# Notebook: an antibody on the helix and strands of a CC_3452 family protein

One glutamate gives this site its character. It sits on a helix right after an arginine, on a surface otherwise rich in positive charge, and the starting antibody met it with two light-chain arginines. The target is a CC_3452 family protein from Sphingomonadales, and the sequence used may be one domain of it. Both the structures and the verdicts here are computed, not measured, so whether any of these antibodies really binds is unknown.

Target sequence: MEESFMLRAATLSLAFVAAPTFAQSYYHAEPEVQPAQARFLVRENIWRCDSRACQSARTAARPAIVCQTLVREVGRLRSFSVEGRAFAAEELESCNMRARQN

Starting antibody, heavy and light variable domains: VH: QVQLVQSGAEVKKPGASVKVSCRASGYSFTSSVISWVRQAPGQGLEWMGWIVIKSGAADYSQKLQGRVTMTTDTSTNTVYMELRTLQSDDTAVYYCARIDIEKPGDMSRLDIDVWGQGTTVTVSS VL: DVVMTQSPLSLPVTLGQPASISCRSSQSLNRSSGRKHLNWFQQGPGQSPRRLIYKVSKRDSGVPDRFSGSGSGTDFTLKISRVEAEDVGVYYCMQHTSLPITFGGGTKVEIK

Co-folded model of the target and the binder:
Amino acid sequence: MEESFMLRAATLSLAFVAAPTFAQSYYHAEPEVQPAQARFLVRENIWRCDSRACQSARTAARPAIVCQTLVREVGRLRSFSVEGRAFAAEELESCNMRARQN
Amino acid sequence: QVQLVQSGAEVKKPGASVKVSCRASGYSFTSSVISWVRQAPGQGLEWMGWIVIKSGAADYSQKLQGRVTMTTDTSTNTVYMELRTLQSDDTAVYYCARIDIEKPGDMSRLDIDVWGQGTTVTVSS
Amino acid sequence: DVVMTQSPLSLPVTLGQPASISCRSSQSLNRSSGRKHLNWFQQGPGQSPRRLIYKVSKRDSGVPDRFSGSGSGTDFTLKISRVEAEDVGVYYCMQHTSLPITFGGGTKVEIK
């Protein structure tokens, strides 16, 4: 408990606060238009959505590909995060451009 | 040529288990999701669940949750479906069916496209 | 779960005449992109199902152009412009927009 008391260390409390609630939350997306479907498959990712956001577990595909395949099915995203790290505006816009290729 | 070849017919007694195999060929096996669908005599199609081959992650219909398990053997390009605690109303033809996920955005490859030949499972006392 | 309702359940047709099969879903099949994962399968006697149409209206490889699909929202149609003997069988619609995957009850097409 100690050092890994990383919290301290560094471990800034954030580290310990970030203890994941579920493996299914590796990807977190906020679509501009909330999907009507609570559960659906996009390629190898099973997405689960509530009233605000959608989540999916880690899969083998690169995060940019996961984002791109998602937007083709649910439209543009307001945000997209990988294990808590949000895509920067440029990354997100690059992903969202795939939504327009319908 | 994409093919899904299933194991042969089975006759079981109530309470037993059955394990049906589905061997894939003609495509990149790990770039797929395999669904299992059954059809009772004279009836329609019922989805049982699926397995994402690359990860081994499976999702089962709520009706069958707890009785069904799907597994893979990537060394032999084979998916297995095991149904436990068989009842007479589990008598059906069991199909495996592919969803090809090889290319992101390929619209023809995101839905069931290829079916196995079916495996008849008969549950009788 | 999304309930898929097909009609008619039985469709006797005369060779060379058109046939029309309806499929209705209990919820919209639109993903936010506008894509609809609505598929049609044909199952001949003693055979496994074969895909005819995917994404509402796109014919699968090798499917004759006498088959066409259409629809939107919750109402979908498969049409055969001129029925041939080989078209005998049971036709199923299937949705994959939402999990779980669900099928219609089937429409048996037979020659009268």
């Amino acid at each position: 408990m100690e050092e890994s008391f990383m919290l301290r260390a560094a471990t800034l409390s954030l580290a310990f606060v970030a203890a994941p609630t579920f493996a299914q939350s590796y990807y977190h997306a906020e679509p501009e238009v909330q999907p009507a479907q609570a559960r659906f498959l996009v390629r190898e990712n099973i997405w689960r959505c509530d009233s605000r956001a959608c989540q999916s577990a880690r899969t083998a595909a690169r995060p940019a590909i996961v984002c791109q395949t998602l937007v083709r099915e649910v439209g543009r995203l307001r945000s997209f995060s990988v294990e808590g790290r949000a895509f920067a505006a440029e990354e997100l816009e690059s992903c969202n451009m795939r939504a327009r290729q319908n | 040529q994409v093919q899904l070849v299933q194991s042969g017919a089975e006759v079981k007694k109530p309470g037993a288990s059955v394990k049906v195999s589905c061997r894939a060929s003609g495509y990149s096996f790990t770039s797929s999701v395999i669904s299992w669908v059954r059809q009772a005599p004279g009836q329609g199609l019922e989805w049982m669940g699926w397995i994402v081959i690359k990860s081994g992650a499976a999702d089962y219909s709520q009706k069958l949750q707890g009785r069904v398990t799907m597994t893979t053997d990537t060394s032999t390009n084979t998916v297995y479906m095991e149904l436990r605690t068989l009842q007479s109303d589990d008598t059906a033809v069991y199909y495996c069916a592919r969803i090809d996920i090889e290319k992101p955005g390929d619209m023809s490859r995101l839905d069931i496209d290829v079916w196995g030949q079916g495996t008849t499972v008969t549950v009788s006392s | 779960d999304v309930v898929m309702t097909q009609s008619p359940l039985s469709l006797p047709v005369t060779l060379g005449q058109p046939a029309s099969i309806s499929c209705r879903s209990s919820q919209s099949l639109n993903r936010s992109s506008g894509r609809k994962h609505l598929n049609w399968f044909q199952q001949g006697p003693g055979q496994s199902p074969r895909r005819l149409i995917y994404k509402v209206s796109k014919r699968d490889s090798g499917v004759p152009d006498r088959f066409s699909g259409s629809g939107s929202g919750t109402d979908f149609t498969l049409k055969i412009s001129r029925v041939e003997a080989e078209d005998v069988g049971v036709y199923y619609c299937m949705q994959h927009t939402s999990l779980p995957i669900t099928f219609g009850g089937g429409t048996k097409v037979e020659i009268k």

Residues are numbered sequentially along each chain, not by an antibody scheme. The glutamate is target E73, and light-chain R31 and R35 both formed salt bridges with it. Beside the helix, target strands offered R39, F40, L41, I46 and R48, and a loop offered R43 and E44. Heavy-chain W50 packed against L41, D59 paired with R39, and I101 lay against R43 and E44. Light-chain L99 covered R39 and F40. This was the first working design; a later design replaced it only if the calculation favored the newcomer.

## Design 1: heavy-chain A57V and M107T, light-chain S32R

Heavy-chain A57, in CDR-H2, and M107, in CDR-H3, had no steady contact with the target. Light-chain S32, in CDR-L1, packed against target V74. The calculation saw no real difference from the working design, which stayed as it was. R32 now lay along target E73, V74 and G75, and its side chain hydrogen-bonded to the backbone of A99. V57 touched target A57, while T107 touched nothing. The longer, charged R32 gained contacts, but neighboring S33 lost some of its own backbone bonding, which may have offset the gain.

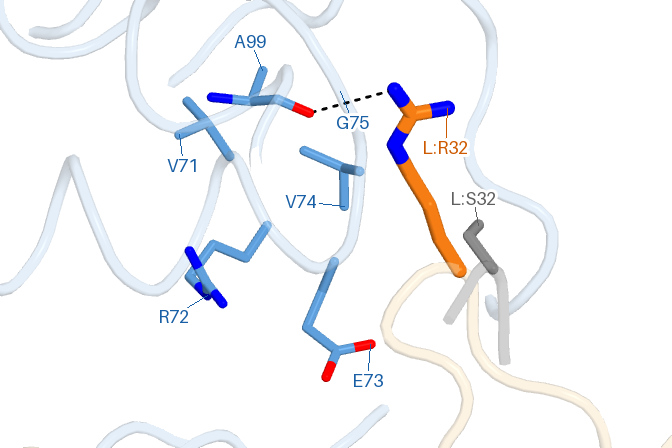
Light-chain S32R near target V71, R72, E73, V74, G75 and A99, with the old side chain gray, the new one orange, the target blue, and the old binder laid onto the new pose. Throughout, dashed lines are the polar contacts of just the one model drawn; the text goes by what most predictions agree on, which may be fewer bonds.

## Design 2: heavy-chain S55T and S108Y

Both serines, S55 in CDR-H2 and S108 in CDR-H3, lacked steady target contacts. Together the changes were strongly disfavored by the calculation, and the working design was kept. The model did not settle on a placement that could be trusted, so there were no new contacts to read. Nothing in the old contacts explains the fall or says which change caused it.

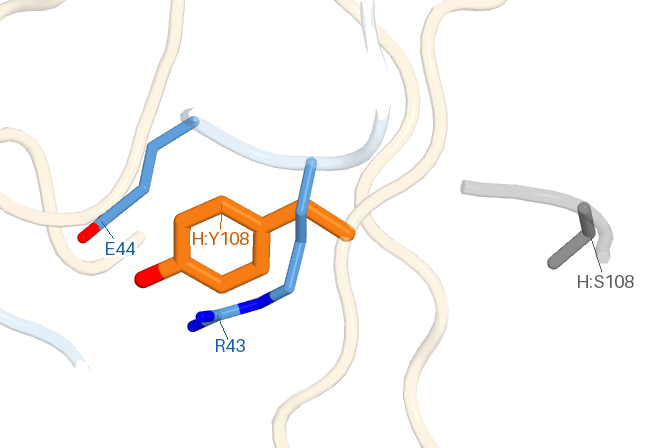
Heavy-chain S108Y near target R43 and E44, with the variant laid onto the earlier design's pose.

## Design 3: heavy-chain I101Y and G105D

In CDR-H3, I101 packed on target R43 and E44 and made a backbone hydrogen bond to R43. G105 only grazed target R72. Predicted binding was essentially unchanged, so neither change was carried forward. Y101 kept all of I101's contacts and added a hydrogen bond to E44, while D105 came lightly near R72 and R98. One extra polar contact may simply have been too little to matter.

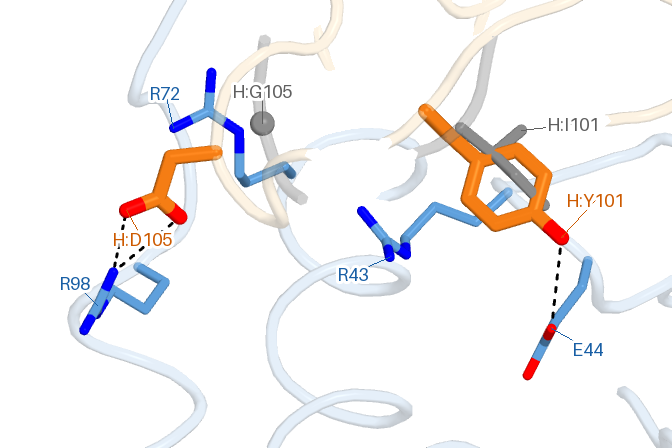
Heavy-chain I101Y and G105D near target R43, E44, R72 and R98.

## Design 4: heavy-chain W50R and light-chain L99N

Heavy-chain W50, in CDR-H2, packed on target L41. Light-chain L99, in CDR-L3, packed on R39 and F40 and paired backbone to backbone with R39. This pair was predicted to impair binding badly, and the working design stood. No reliable placement emerged. Both changes put polar side chains where greasy ones had met the target, a plausible reason for the loss, though their shares cannot be separated.

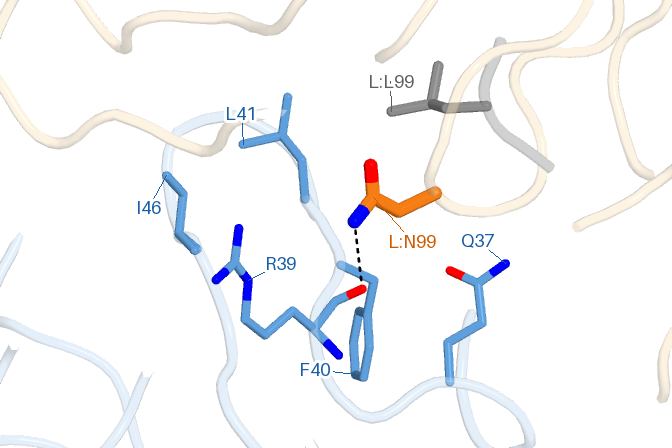
Light-chain L99N near target Q37, R39, F40, L41 and I46.

## Design 5: heavy-chain G105S, light-chain S28R and S98R

G105 and light-chain S28, in CDR-L1, each made only a passing contact, with target R72 and Q37 respectively. Light-chain S98, in CDR-L3, packed on Q37. The calculation strongly disfavored the trio, and the working design was retained. Again the antibody found no dependable position. Two added positive charges near Q37, on a target surface already holding several arginines, may have been unwelcome, but the three changes were not tested apart.

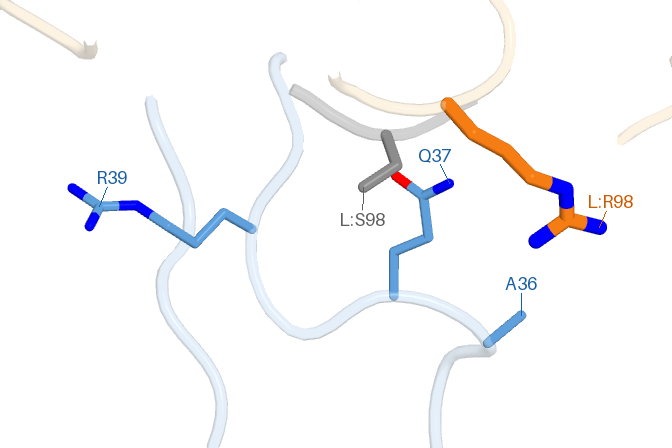
Light-chain S98R near target A36, Q37 and R39.

## Design 6: heavy-chain K54R and light-chain L99A

K54, in CDR-H2, packed on target A60. L99 still held its place on R39 and F40, with its backbone paired to R39. The two changes together were predicted to improve binding, by a plain margin, and became part of the working design. R54 packed on target E44 and formed a salt bridge with it. A99 kept the backbone pairing with R39 but no longer touched F40. Several contacts elsewhere were lost, among them the side-chain hydrogen bond from light-chain R31 to the backbone of L41. The new charge pair with E44 is a likely contributor, though the smaller A99 may have helped too.

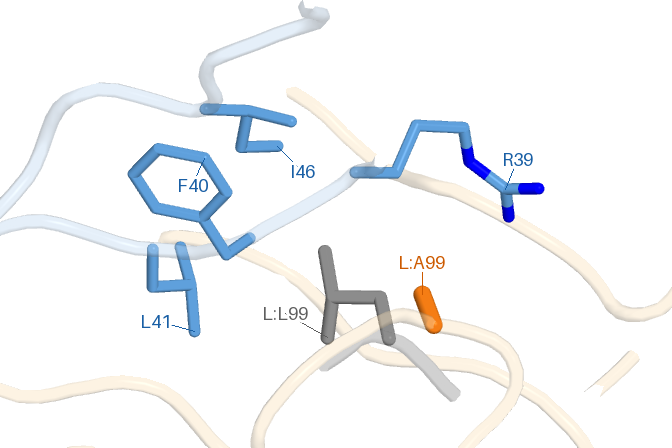
Light-chain L99A near target R39, F40, L41 and I46.

## Design 7: heavy-chain A57V, K103E and S108Y

None of these three heavy-chain residues had a steady contact in the working design. For the trio, the calculation gave a level result, and nothing was adopted. Y108 now packed on target R43 and T69, while V57 and E103 only grazed I46 and R43. The aromatic ring had found a surface, yet the contacts do not show why this brought no predicted gain.

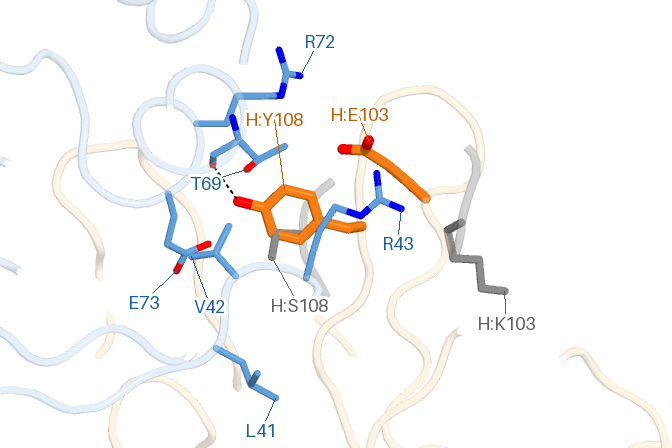
Heavy-chain S108Y and K103E near target L41, V42, R43, T69, R72 and E73.

## Design 8: heavy-chain D106E and S108K

In CDR-H3, D106 came only lightly near target N102, and S108 touched nothing. Binding was predicted to stay where it was, and so did the working design. Neither E106 nor K108 made a steady contact. With so little of the interface altered, a flat result is unsurprising.

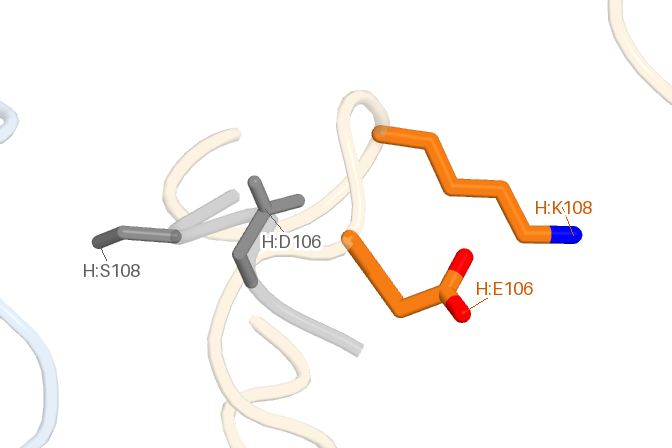
Heavy-chain D106E and S108K, with the old binder laid onto the new pose and no target residue close enough to be drawn.

## Design 9: heavy-chain V52F and D59G, light-chain P100S

V52, in CDR-H2, packed on target E44 and I46. Nearby D59 held salt bridges with both R39 and R48, and light-chain P100 barely met R39. Large harm was predicted, so the working design went on unchanged. The model lost its trustworthy placement. Glycine has no side chain with which to answer two arginines, which probably hurt, but V52F and P100S may have contributed.

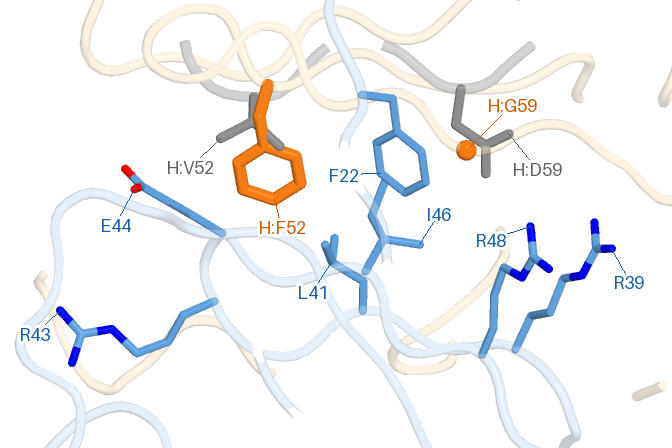
Heavy-chain V52F and D59G near target F22, R39, L41, R43, E44, I46 and R48.

## Design 10: heavy-chain R109T, light-chain S32R and K36T

Heavy-chain R109 and light-chain K36 had no steady target contact. Light-chain S32 packed on target V33 and hydrogen-bonded to the backbone of V74. This combination was favored by the calculation, plainly though not hugely, and was carried forward. R32 packed on E73 and G75 and hydrogen-bonded to the backbone of A99. Light-chain R31 regained its hydrogen bond to the backbone of L41, and the backbone of N30 bonded to Q37 again. T109 and T36 touched nothing. The long, positive R32 suits a spot beside E73, but S32R had made no difference in an earlier background, so it cannot be given sole credit.

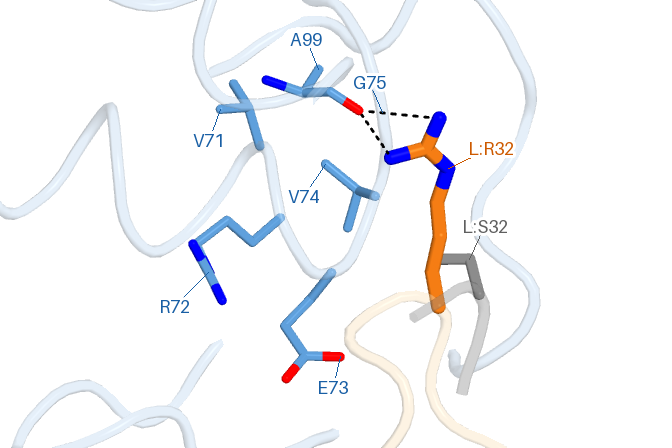
Light-chain S32R near target V71, R72, E73, V74, G75 and A99, with the old binder laid onto the new pose.

## Design 11: heavy-chain K103E and M107T

K103 lay only loosely near target R43, and M107 was clear of the target. The calculation rated the pair level with the working design, which was left alone. E103 did form a salt bridge with R43, replacing a like charge with an opposite one. T107 made no contact. That single charge pair may have counted for little beside the rest of the interface.

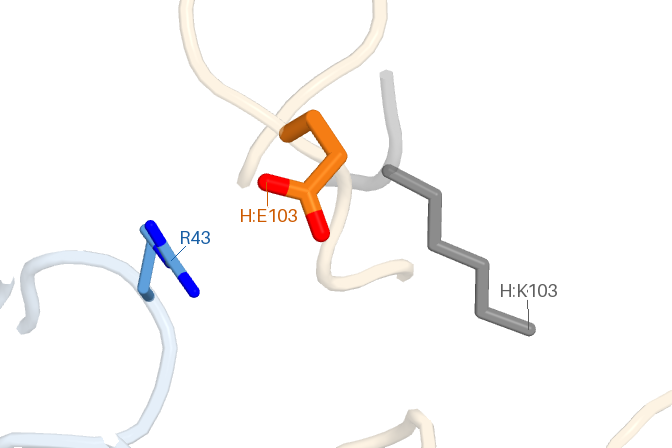
Heavy-chain K103E near target R43.

## Design 12: heavy-chain I101W, light-chain R31T and S33Y

I101 packed on target R43 and E44. Light-chain R31 packed on E73, paired with its charge, and hydrogen-bonded to the backbone of L41. S33 hydrogen-bonded to E73 and paired with the backbone of R72. The three changes were predicted to impair binding severely, and none was kept. W101 still covered R43 and E44, and Y33 reached R72, G75, A99 and N102. T31, however, merely brushed Q37. Losing the positive charge opposite E73 is a reasonable suspect, though three changes came together.

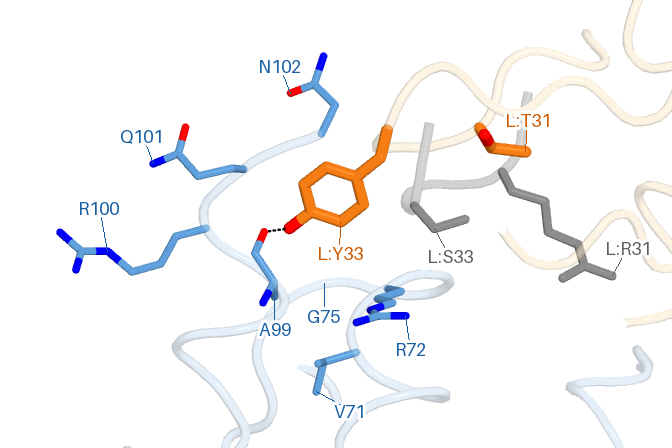
Light-chain S33Y and R31T near target V71, R72, G75, A99, R100, Q101 and N102, with the old binder laid onto the new pose.

## Design 13: heavy-chain R54N and I101W, light-chain S98R

R54 held its salt bridge with target E44, I101 covered R43 and E44, and light-chain S98 packed on Q37. The calculation turned strongly against this set, and the working design survived intact. No dependable placement was found. Asparagine carries no charge to pair with E44, a likely cost, but the blame cannot be divided among the three.

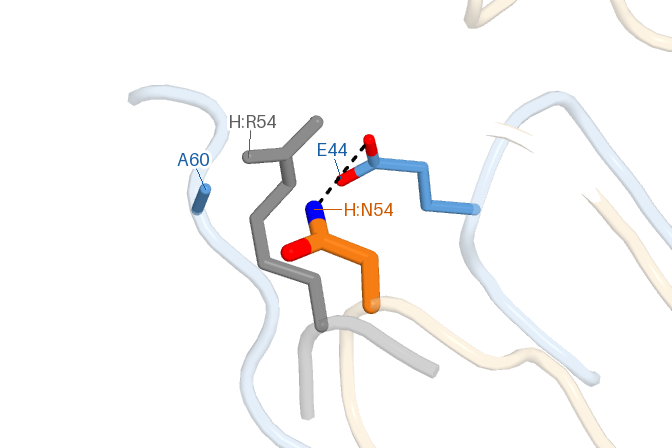
Heavy-chain R54N near target E44 and A60.

## Design 14: heavy-chain V33L and R54L

V33, in CDR-H1, packed on target L41, and R54 was paired with E44. This double change was disfavored by the calculation, clearly but less severely than the worst designs, and was not adopted. L33 spread over L41, E44 and I46, while L54 packed on A60 and gave up the salt bridge. Additional greasy contact apparently did not make up for the missing charge, although V33L could also have done harm.

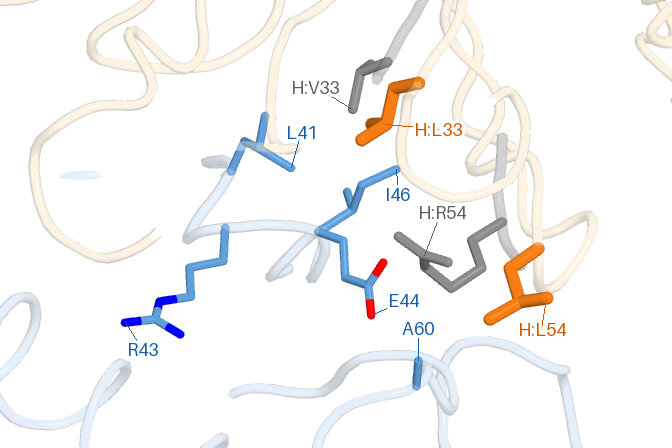
Heavy-chain V33L and R54L near target L41, R43, E44, I46 and A60.

## Design 15: heavy-chain S108Y and light-chain H96M

S108 remained free of the target, and light-chain H96, in CDR-L3, packed on L41. The pair was predicted to improve binding by a plain step, and both changes joined the working design. Yet neither Y108 nor M96 made a steady target contact, and H96's packing was gone. The contacts do not explain the improvement.

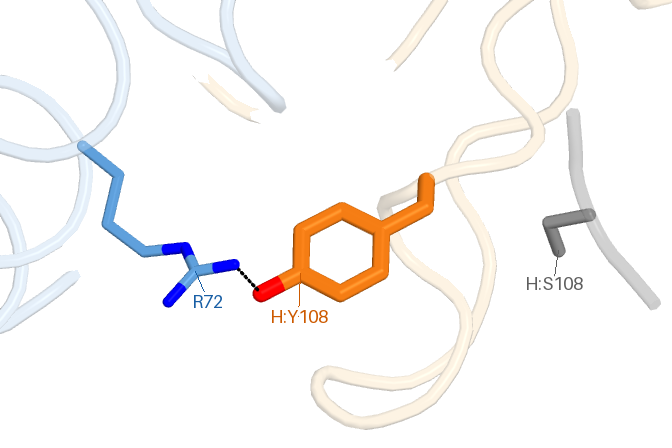
Heavy-chain S108Y near target R72, with the old binder laid onto the new pose.

## Design 16: heavy-chain R54K and light-chain P100F

R54 again packed on and paired with target E44; light-chain P100 was barely in touch with R39. A large loss was predicted, and the working design kept its arginine and proline. K54 packed on A60 instead of reaching E44, and F100 only skimmed Q37. The whole antibody also shifted, costing heavy-chain I99 its packing on L41 and light-chain R31 its packing on F40. Lysine has arginine's charge but not its broader charged group, which may be why the E44 pairing was lost; P100F may equally have driven the shift.

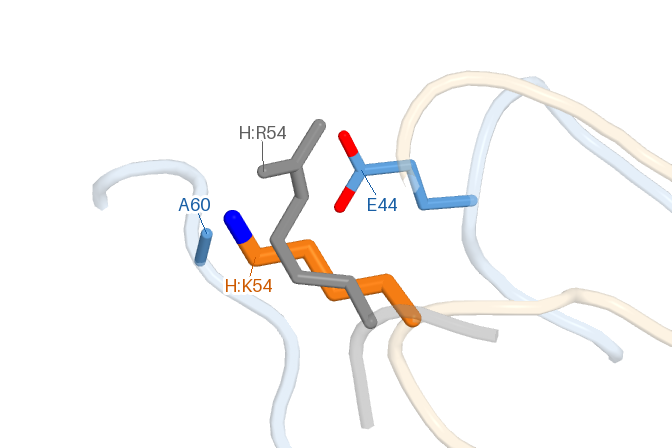
Heavy-chain R54K near target E44 and A60.

## Design 17: heavy-chain S55E and Y108D, light-chain R32I

S55 sat lightly near target R58, and Y108 touched nothing. Light-chain R32 packed on E73, V74 and G75, and its side chain hydrogen-bonded to the backbone of A99. Together these changes were predicted to impair binding, plainly but not drastically, and the working design remained. I32 packed on V33 and V74 but had no charge to offer E73. E55 came close to E44, a like charge, while also bonding to the backbone of A60. D108 made no contact. Both charge effects could have contributed.

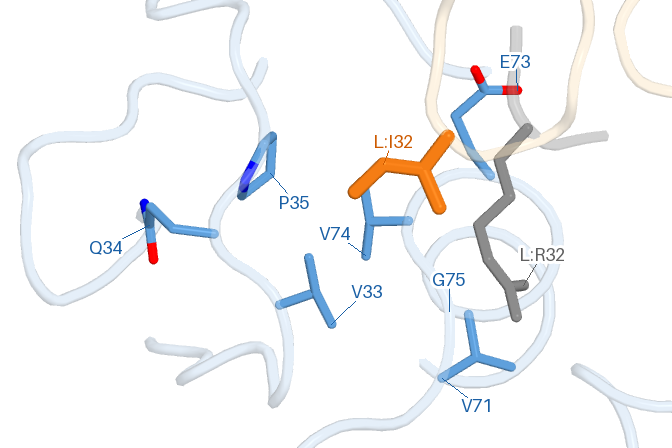
Light-chain R32I near target V33, Q34, P35, V71, E73, V74 and G75.

## Design 18: heavy-chain A57V and K103E

A57 grazed target I46 and A57, and K103 had no steady partner. The calculation found nothing to choose between this design and the working one, so neither change was taken up. V57 packed on target A57, and E103 stayed free. T109 gained a hydrogen bond to the backbone of L41. A small greasy contact at the rim probably adds little.

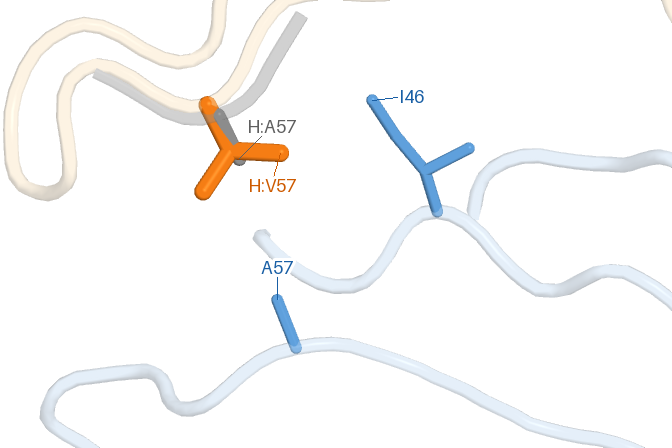
Heavy-chain A57V near target I46 and A57.

## The design that stood at the end

The last working design, the one from design 15, was the overall best, and the calculation strongly favored it over the start. It carried heavy-chain K54R, S108Y and R109T, with light-chain S32R, K36T, H96M and L99A.

Final antibody, heavy and light variable domains: VH: QVQLVQSGAEVKKPGASVKVSCRASGYSFTSSVISWVRQAPGQGLEWMGWIVIRSGAADYSQKLQGRVTMTTDTSTNTVYMELRTLQSDDTAVYYCARIDIEKPGDMYTLDIDVWGQGTTVTVSS VL: DVVMTQSPLSLPVTLGQPASISCRSSQSLNRRSGRTHLNWFQQGPGQSPRRLIYKVSKRDSGVPDRFSGSGSGTDFTLKISRVEAEDVGVYYCMQMTSAPITFGGGTKVEIK

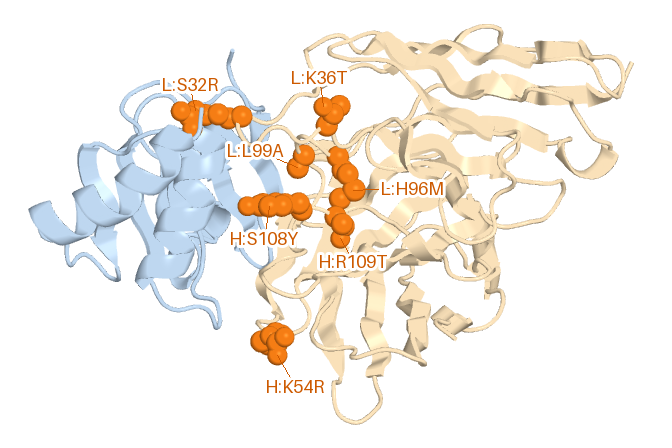
The whole final complex, with the target pale blue, the binder pale orange, and the side chains that differ from the start as orange spheres.

## What this target wants from a binder

The predictions favor positive light-chain side chains around target E73. R31 and R35 pair with it, and R32 packs beside it while bonding to the backbone of A99. Removing the charge at 31 or 32 went with predicted losses, always in company with other changes.

On the heavy chain, the predictions favor arginine at 54, facing target E44. Asparagine, leucine and lysine there all accompanied losses, and neither leucine nor lysine kept the salt bridge. An acid at 59 answers R39 and R48, and glycine there went with a large loss. Greasy V33, W50 and I99 cover L41, while V52 reaches I46. At 101, isoleucine or tyrosine can cover R43 and E44; tryptophan appeared only in designs that fared badly.

Light-chain position 99 seems to need its backbone pairing with R39 more than a large side chain, since alanine was accepted. At 98, a small serine against Q37 looks safer than arginine, which twice accompanied a large loss.

Heavy-chain positions 57, 103 and 107 offered no predicted gain from the changes tried. Tyrosine at 108 had mixed results, so its value depends on the company it keeps, for reasons the contacts do not reveal. Overall, the predictions favor matching E73 and E44 with arginine, keeping the L41 patch greasy, and avoiding positive charge near Q37 or a second acid beside E44.